The target was an acyltransferase from Alcanivoracaceae.

Target sequence: MTPFETYIIRFQRLLSRYRVVKLKVMGATIGSDVQIFRRPIVYHADNLSIGDKVSLNDNFWCNARGGVCIGDDTIIGPNVIIHSANHRYSEPGRLIREQGHTLREVDVGRNVWIGANVTILPGVHISDKVVIAAGAVVNKKIREPGIYAGVPAKKIKDL

Starting nanobody (VHH), numbered sequentially: QVQLVESGGGLVQAGGSLRLSCAASRSMSSFRLVGWYRQAPGKQRELVADISSRGEADYADSVKGRFTIARDNAKNTAYLQMNSLKPEDTAVYYCNAGYGAYLYTSLWGQGTQVTVSS

Structure prediction before any mutation:
């Protein structure tokens, strides 16, 4: 590795540390050895908990209004979306924007790999040692280790 | 190492109530999700209710409005209050707790029989 490449890696690590500190200042609980890549967007960071040795790749988007926890050793690919709130919509005669929200927590376990462009919906709990294939939409609790894929995500293989 | 023990099952007439208990041998606060499943003869085991570490409960459609799940972390116990019981609720009820990959081997109790007579 050239001296120039070493410099770039150290600068990127400094930027990651800045992103971690910024989220902590916004109220998030974040463990040690966490990497946060470019352009994270977090709403209600004071309801976000991230364990140790987690990596969040580019464009992590998280609405933690209903509460979001991410367990130790979990790796999250780019463009992942985590929602913990839904608009209400069932009241006749009222606009959707006037009906408020339902809040449901999201828990991502330990040692999980979430692939690129995955969407995790409110109320989802993901067991430890799960792989979510790229592009999946997770709309139900995942209670067993395994590989999950598709829209909606379903178990396709044991680990 | 960790054990779950169910109790509170029995025979009850339709319209009656039972309260199931699930006692954990160690701190329940470490469980991210605690739940109740049931299995009737010749049927697959199905989820009845679960409750998260933050107290968020979710119910099967067949029991909504009749059953209530709760957890008491101080007593290391989870409860399932079953009201307005129907013969269709007859099953063995199992407690389940999960907190990670090592729960892939599943912490299940031995089950408690609930029988609802007409």

All structures and outcomes were computed with a structure prediction model, and none was tested experimentally.

## Mutant 1

Asp58Leu (CDR2) with Tyr104Ile (CDR3) lowered predicted affinity relative to the starting design, the first parent. Asp58 had formed salt bridges with target Arg104 and Lys141, whereas Tyr104 only grazed target Pro145. The mutant could not be placed reliably. Leucine cannot pair with these positive charges, a plausible cause, although the mutations were not separated.

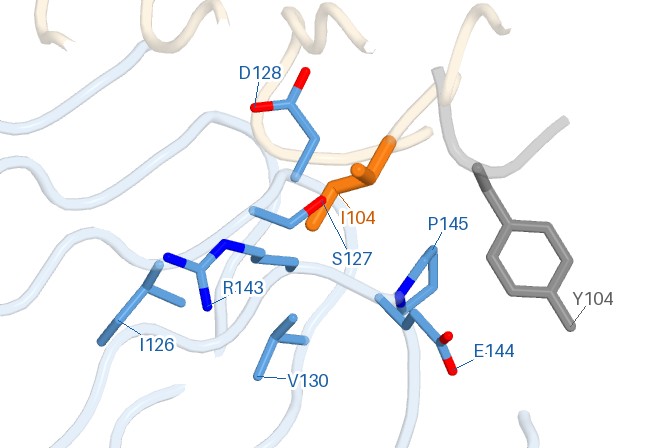
Tyr104Ile overlaid on the parent's pose near target Arg143, Glu144 and Pro145, with the old side chain gray, the new one orange and target residues blue. Each close-up shows one of several predicted models, with close polar atoms joined by dashes; the text goes by what most predictions agree on, which may be fewer bonds.

## Mutant 2

Glu56Asp (CDR2) with Tyr104Glu was predicted to be neutral, and the parent was retained. Glu56 had packed against target Arg104 and Glu105, hydrogen-bonding to the latter's backbone despite their like charges. The shorter aspartate kept only the Arg104 packing, so reduced repulsion may have offset the lost bond. Binder Glu104 made no lasting contact, but the tyrosine had contributed little in this pose.

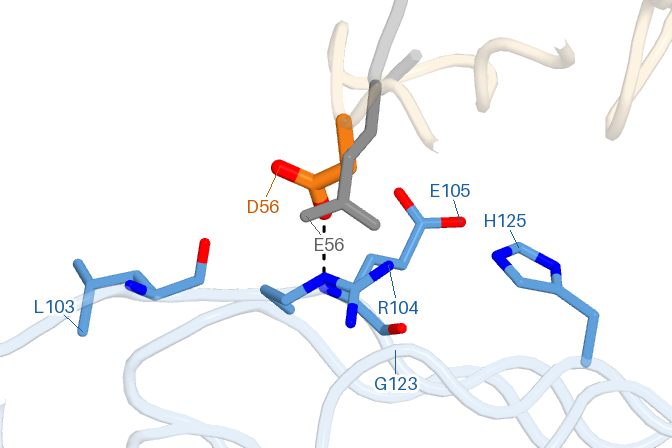
Glu56Asp beside target Arg104 and Glu105.

## Mutant 3

Ser52Arg (CDR2) with Gly100Val (CDR3) scored below the parent. Ser52 had hydrogen-bonded to target Glu105, and the Gly100 backbone to target Asp128. No reliable binding mode emerged. Either larger side chain may have crowded the interface or distorted its loop.

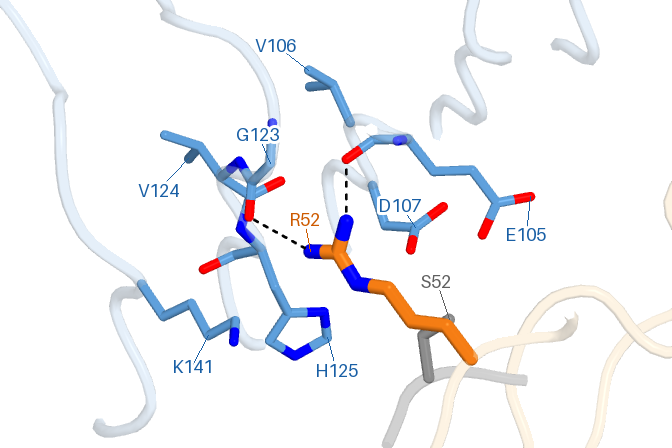
Ser52Arg near target Glu105, Asp107 and His125.

## Mutant 4

The modelled interaction became weaker with Ser53Thr (CDR2) and Tyr102His (CDR3). The original residues had only brushed target Glu105 and Arg110, respectively, yet the mutant's placement was uncertain. Such marginal contacts did not explain the decline.

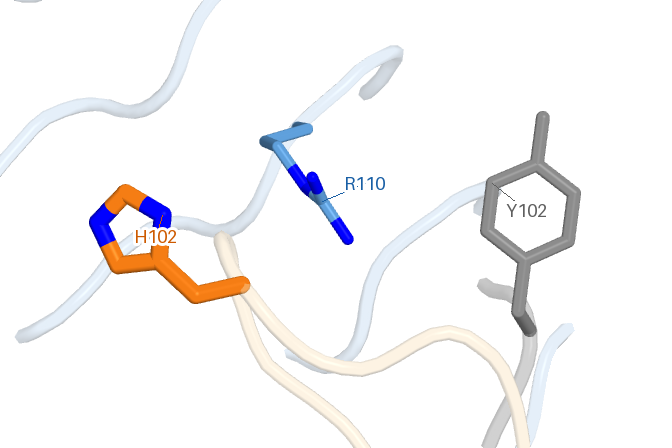
Tyr102His overlaid on the parent's pose near target Arg110.

## Mutant 5

Tyr99Arg with Tyr102Asp, both in CDR3, raised predicted affinity sharply and became the parent. The tyrosines had scarcely reached target Asp128 and Arg110, respectively. Arg99 found no stable partner, while Asp102 hydrogen-bonded to target Ser127 despite lying near the like-charged Asp128.

The pose also shifted. Binder Ala101 now packed against target His125 and Ile126 and made a backbone hydrogen bond to Arg143. In CDR2, Ser52 lost its bond to target Glu105, and Arg54 its packing against target Gly67. The gain probably reflected the reseating of CDR3, but could not be assigned to either mutation alone.

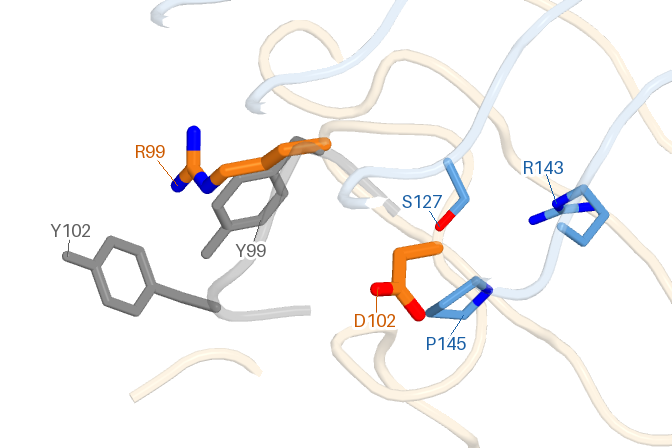
Tyr102Asp and Tyr99Arg, with the parent overlaid on the new pose, near target Ser127, Arg143 and Pro145.

## Mutant 6

Leu33Tyr (CDR1) with Asp58Ala was predicted to bind far worse, and both were discarded. Leu33 had rested against target His125 and Lys141, where an aromatic ring may be too bulky. Alanine, like leucine earlier, removed the charge that let Asp58 pair with target Arg104 and Lys141. The mutant lacked a dependable pose.

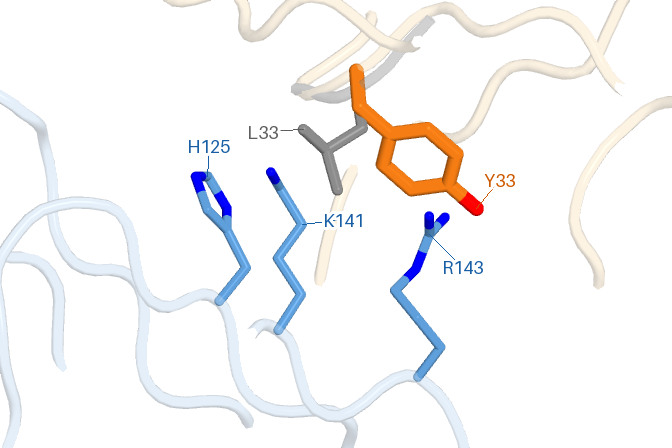
Leu33Tyr overlaid on the parent's pose near target His125, Lys141 and Arg143.

## Mutant 7

Predicted affinity fell steeply with the CDR3 pair Leu103Ile and Tyr104Gly. In the parent, Leu103 packed against target Arg143 and shared a backbone-to-backbone hydrogen bond with it, while Tyr104 lay against target Glu144 and Pro145. The pose shifted, leaving the replacements barely in reach of target Asp128. Ser52 regained its bond to target Glu105, but Ala101 lost its contacts. Exchanging a ring for flexible glycine may have unseated the loop.

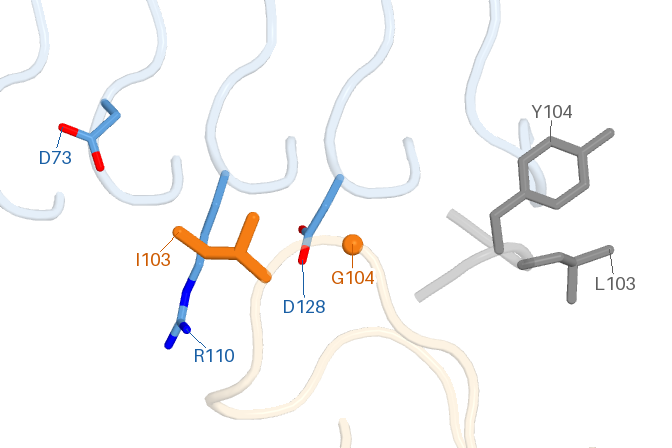
Leu103Ile and Tyr104Gly, with the parent overlaid on the new pose, near target Asp73, Arg110 and Asp128.

## Mutant 8

Ala101Pro alone was predicted to be strongly deleterious. Alanine had fitted against target His125 and Ile126, its backbone hydrogen-bonded to Arg143, whereas the proline mutant could not be docked with confidence. Proline lacks an amide hydrogen and restricts the backbone, and either property could have disrupted this close fit.

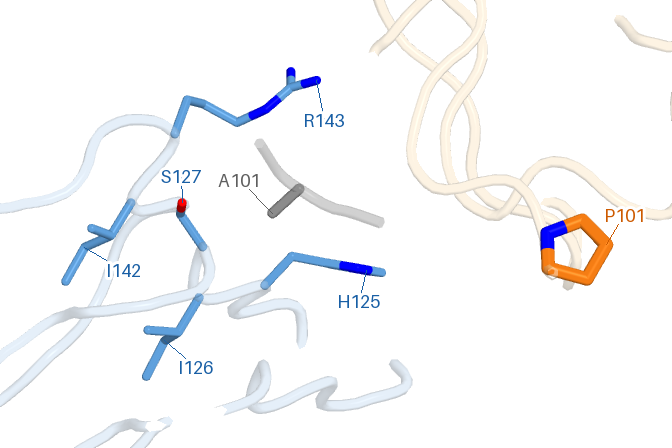
Ala101Pro overlaid on the parent's pose near target His125, Ile126 and Arg143.

## Mutant 9

Glu56Ser strengthened the modelled interaction and was carried forward. Glu56 had made a salt bridge with target Arg104 and a hydrogen bond to the Glu105 backbone, but held its charge close to that of Glu105. Serine packed against and hydrogen-bonded to Arg104, and binder Ser52 recovered its bond to target Glu105. Relieving the repulsion apparently outweighed losing the salt bridge.

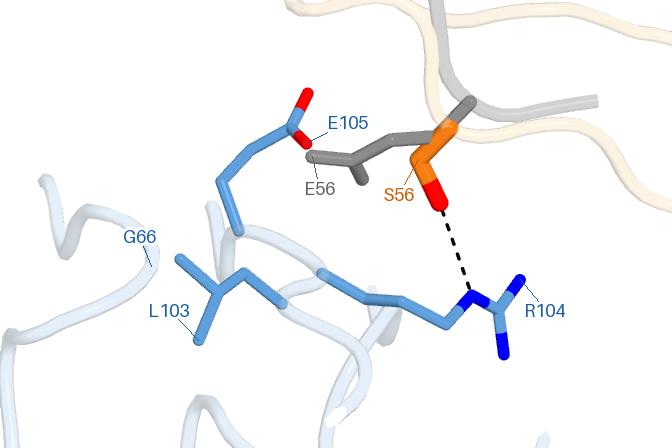
Glu56Ser beside target Arg104 and Glu105.

## Mutant 10

Gly100Asp scored far below the parent. Gly100 had only skimmed target Arg143, so lost contacts did not account for the mutant's ill-defined pose. Together with the earlier valine mutant, this suggested that the loop needed glycine's small size or backbone freedom.

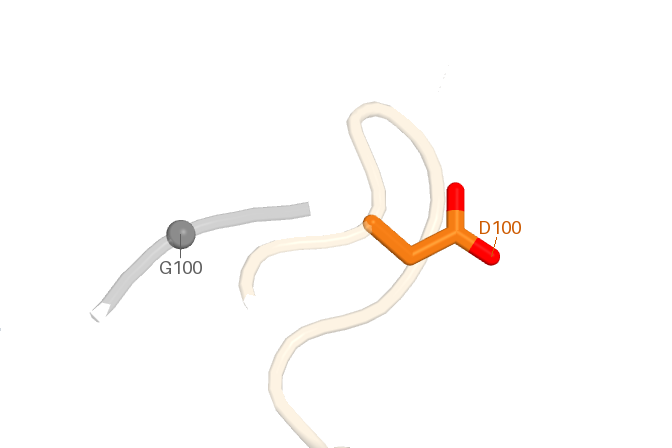
Gly100Asp overlaid on the parent's pose, with no target residue close enough to be drawn.

## Mutant 11

Ser56Asp with Tyr104Asp greatly weakened the modelled interaction. Asp56 replaced serine's hydrogen bond and packing with a salt bridge to target Arg104, while binder Asp104 lost the tyrosine's packing against target Glu144. The pose shifted: binder Leu47 and Asp50 gained contacts with target Arg143, and Asp50 packed against Lys141, but Ala101 lost its hold. Similar mutations had been neutral in mutant 2, so the cost may have been specific to the reseated CDR3.

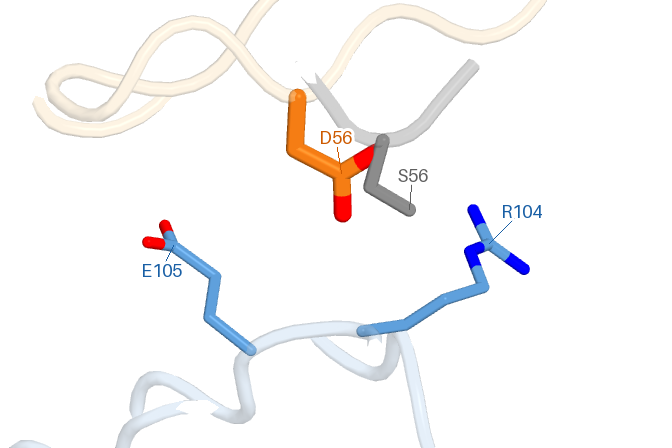
Ser56Asp beside target Arg104 and Glu105.

## Mutant 12

With Arg32Asn (CDR1), predicted affinity dropped markedly. Arg32 had packed against target Asp107, a strand residue, and formed a salt bridge with it. The mutant had no trustworthy pose, presumably because asparagine offers neither the reach nor the charge for this pairing.

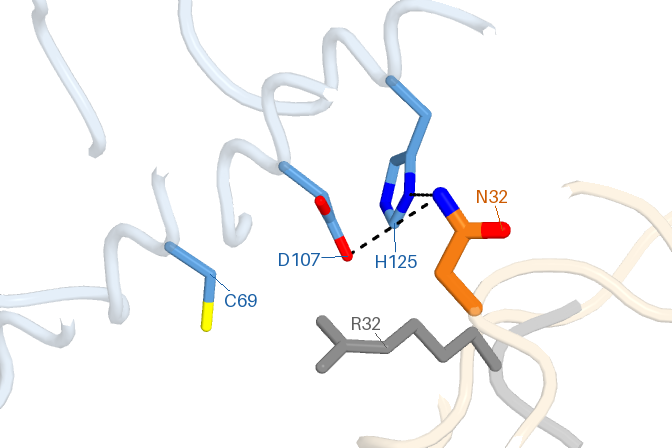
Arg32Asn near target Cys69, Asp107 and His125.

## Mutant 13

Leu33Arg with Arg54Tyr (CDR2) was predicted to bind much worse. Leu33 had packed against target His125 and Lys141, and Arg54 against target Glu105; the mutant's position was unresolved. Arginine at 33 would bring bulk and like charge toward Lys141, while tyrosine at 54 removed a positive charge beside Glu105. Either could have been responsible.

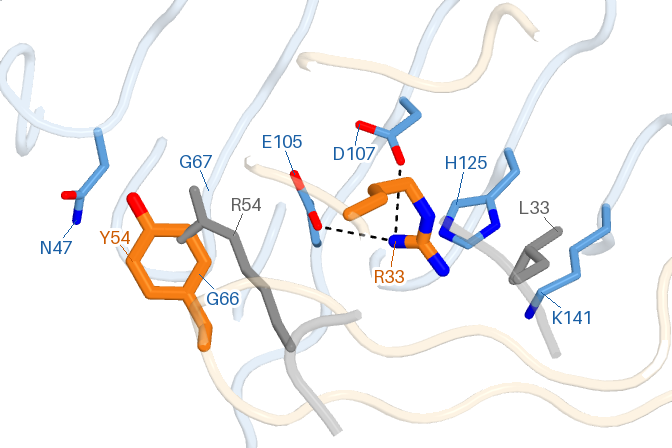
Arg54Tyr and Leu33Arg near target Glu105, His125 and Lys141.

## Mutant 14

Asp102Lys with Tyr104Lys scored well below the parent. Asp102 had by now only lightly touched target Ser127, Arg143 and Pro145, while Tyr104 packed against target Glu144. No convincing complex was obtained. Added positive charge near Arg143, loss of the ring, or both may have dislodged CDR3.

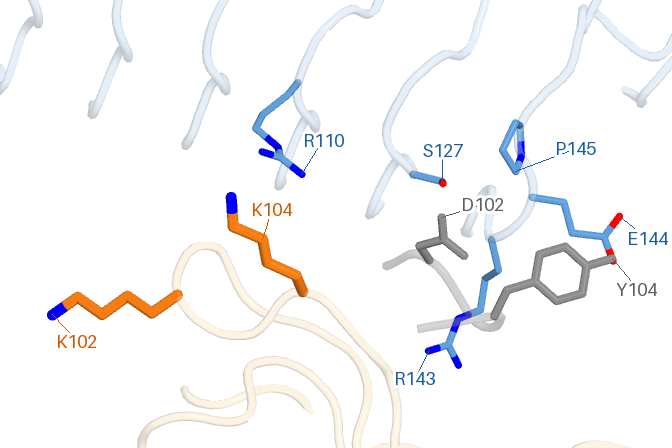
Tyr104Lys and Asp102Lys overlaid on the parent's pose near target Arg143, Glu144 and Pro145.

## Mutant 15

Ser56Asn with Leu103Ile was predicted to be beneficial and became the parent. Asn56 kept the packing against target Arg104 but hydrogen-bonded to Glu105 instead, which an uncharged amide can do without repulsion. Ile103 preserved leucine's packing and backbone bond with target Arg143. The source of the gain was not isolated, but this tolerance of isoleucine pointed to Tyr104Gly as the likelier problem in mutant 7.

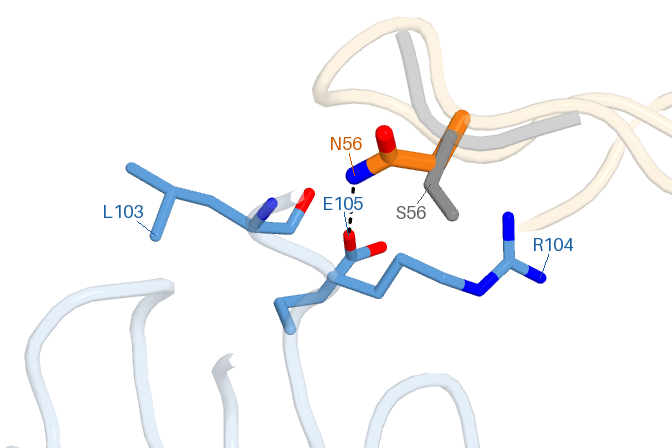
Ser56Asn beside target Leu103, Arg104 and Glu105.

## Mutant 16

Asn56Val with Ala101Lys caused a large fall in predicted affinity and was not retained. Valine could not reproduce Asn56's hydrogen bond to target Glu105. Lysine was probably too long for the space where Ala101 met target His125, Ile126 and Ser127, next to the positive Arg143. The mutant yielded no credible pose, leaving the individual effects unknown.

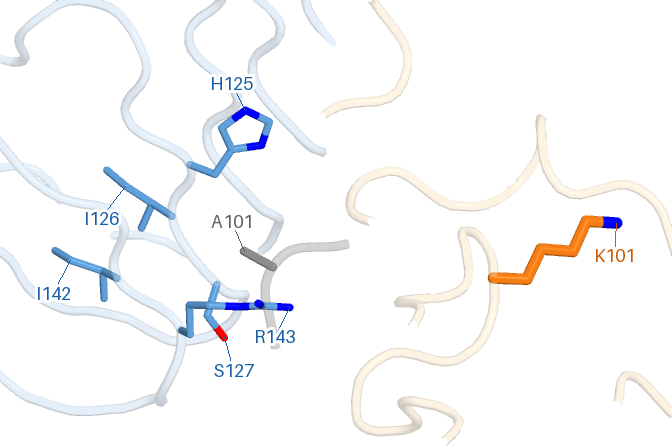
Ala101Lys overlaid on the parent's pose near target His125, Ile126, Ser127 and Arg143.

## Final design

Mutant 15 was the best design overall. It carried Glu56Asn, Tyr99Arg, Tyr102Asp and Leu103Ile, had a confidently modelled interface, and was predicted to bind far better than the starting nanobody.

Final sequence: QVQLVESGGGLVQAGGSLRLSCAASRSMSSFRLVGWYRQAPGKQRELVADISSRGNADYADSVKGRFTIARDNAKNTAYLQMNSLKPEDTAVYYCNAGRGADIYTSLWGQGTQVTVSS

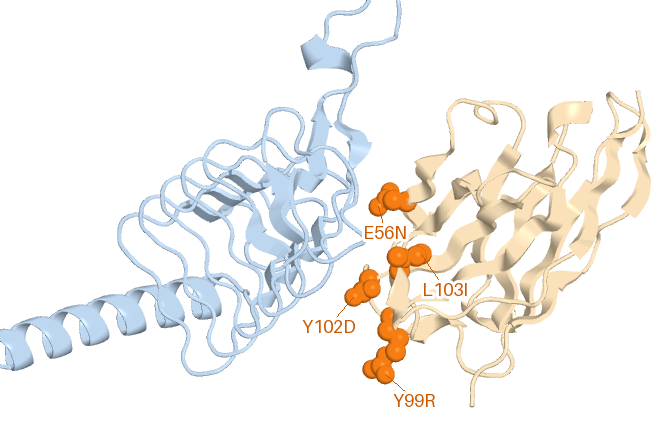
The final complex, with the target pale blue, the binder pale orange and side chains that differ from the start as orange spheres.

The predictions favored matched charges across CDR1 and CDR2: Arg32 against target Asp107, Asp50 against target Lys141, and Asp58 against target Arg104 and Lys141. Leu33 supplied compact hydrophobic packing against target His125 and Lys141. Target Glu105 was engaged by binder Ser52, Arg54 and residue 56, where a small, uncharged hydrogen-bonding side chain was preferred.

In CDR3, the predictions favored Arg99 and Asp102 as a pair, glycine at 100, and a small alanine at 101 against target His125, Ile126 and Ser127. Target Arg143 was held by the backbones of Ala101 and an aliphatic residue at 103, and by framework Tyr37. Once the loop was seated, tyrosine at 104 suited target Glu144 and Pro145.

The clearest changes to avoid were Arg32Asn, Gly100Asp and Ala101Pro, each predicted to be deleterious alone. Paired mutations also argued, less directly, against neutralizing Asp58, enlarging residues 33, 52 or 101, and stripping the ring from Tyr104 in the final pose.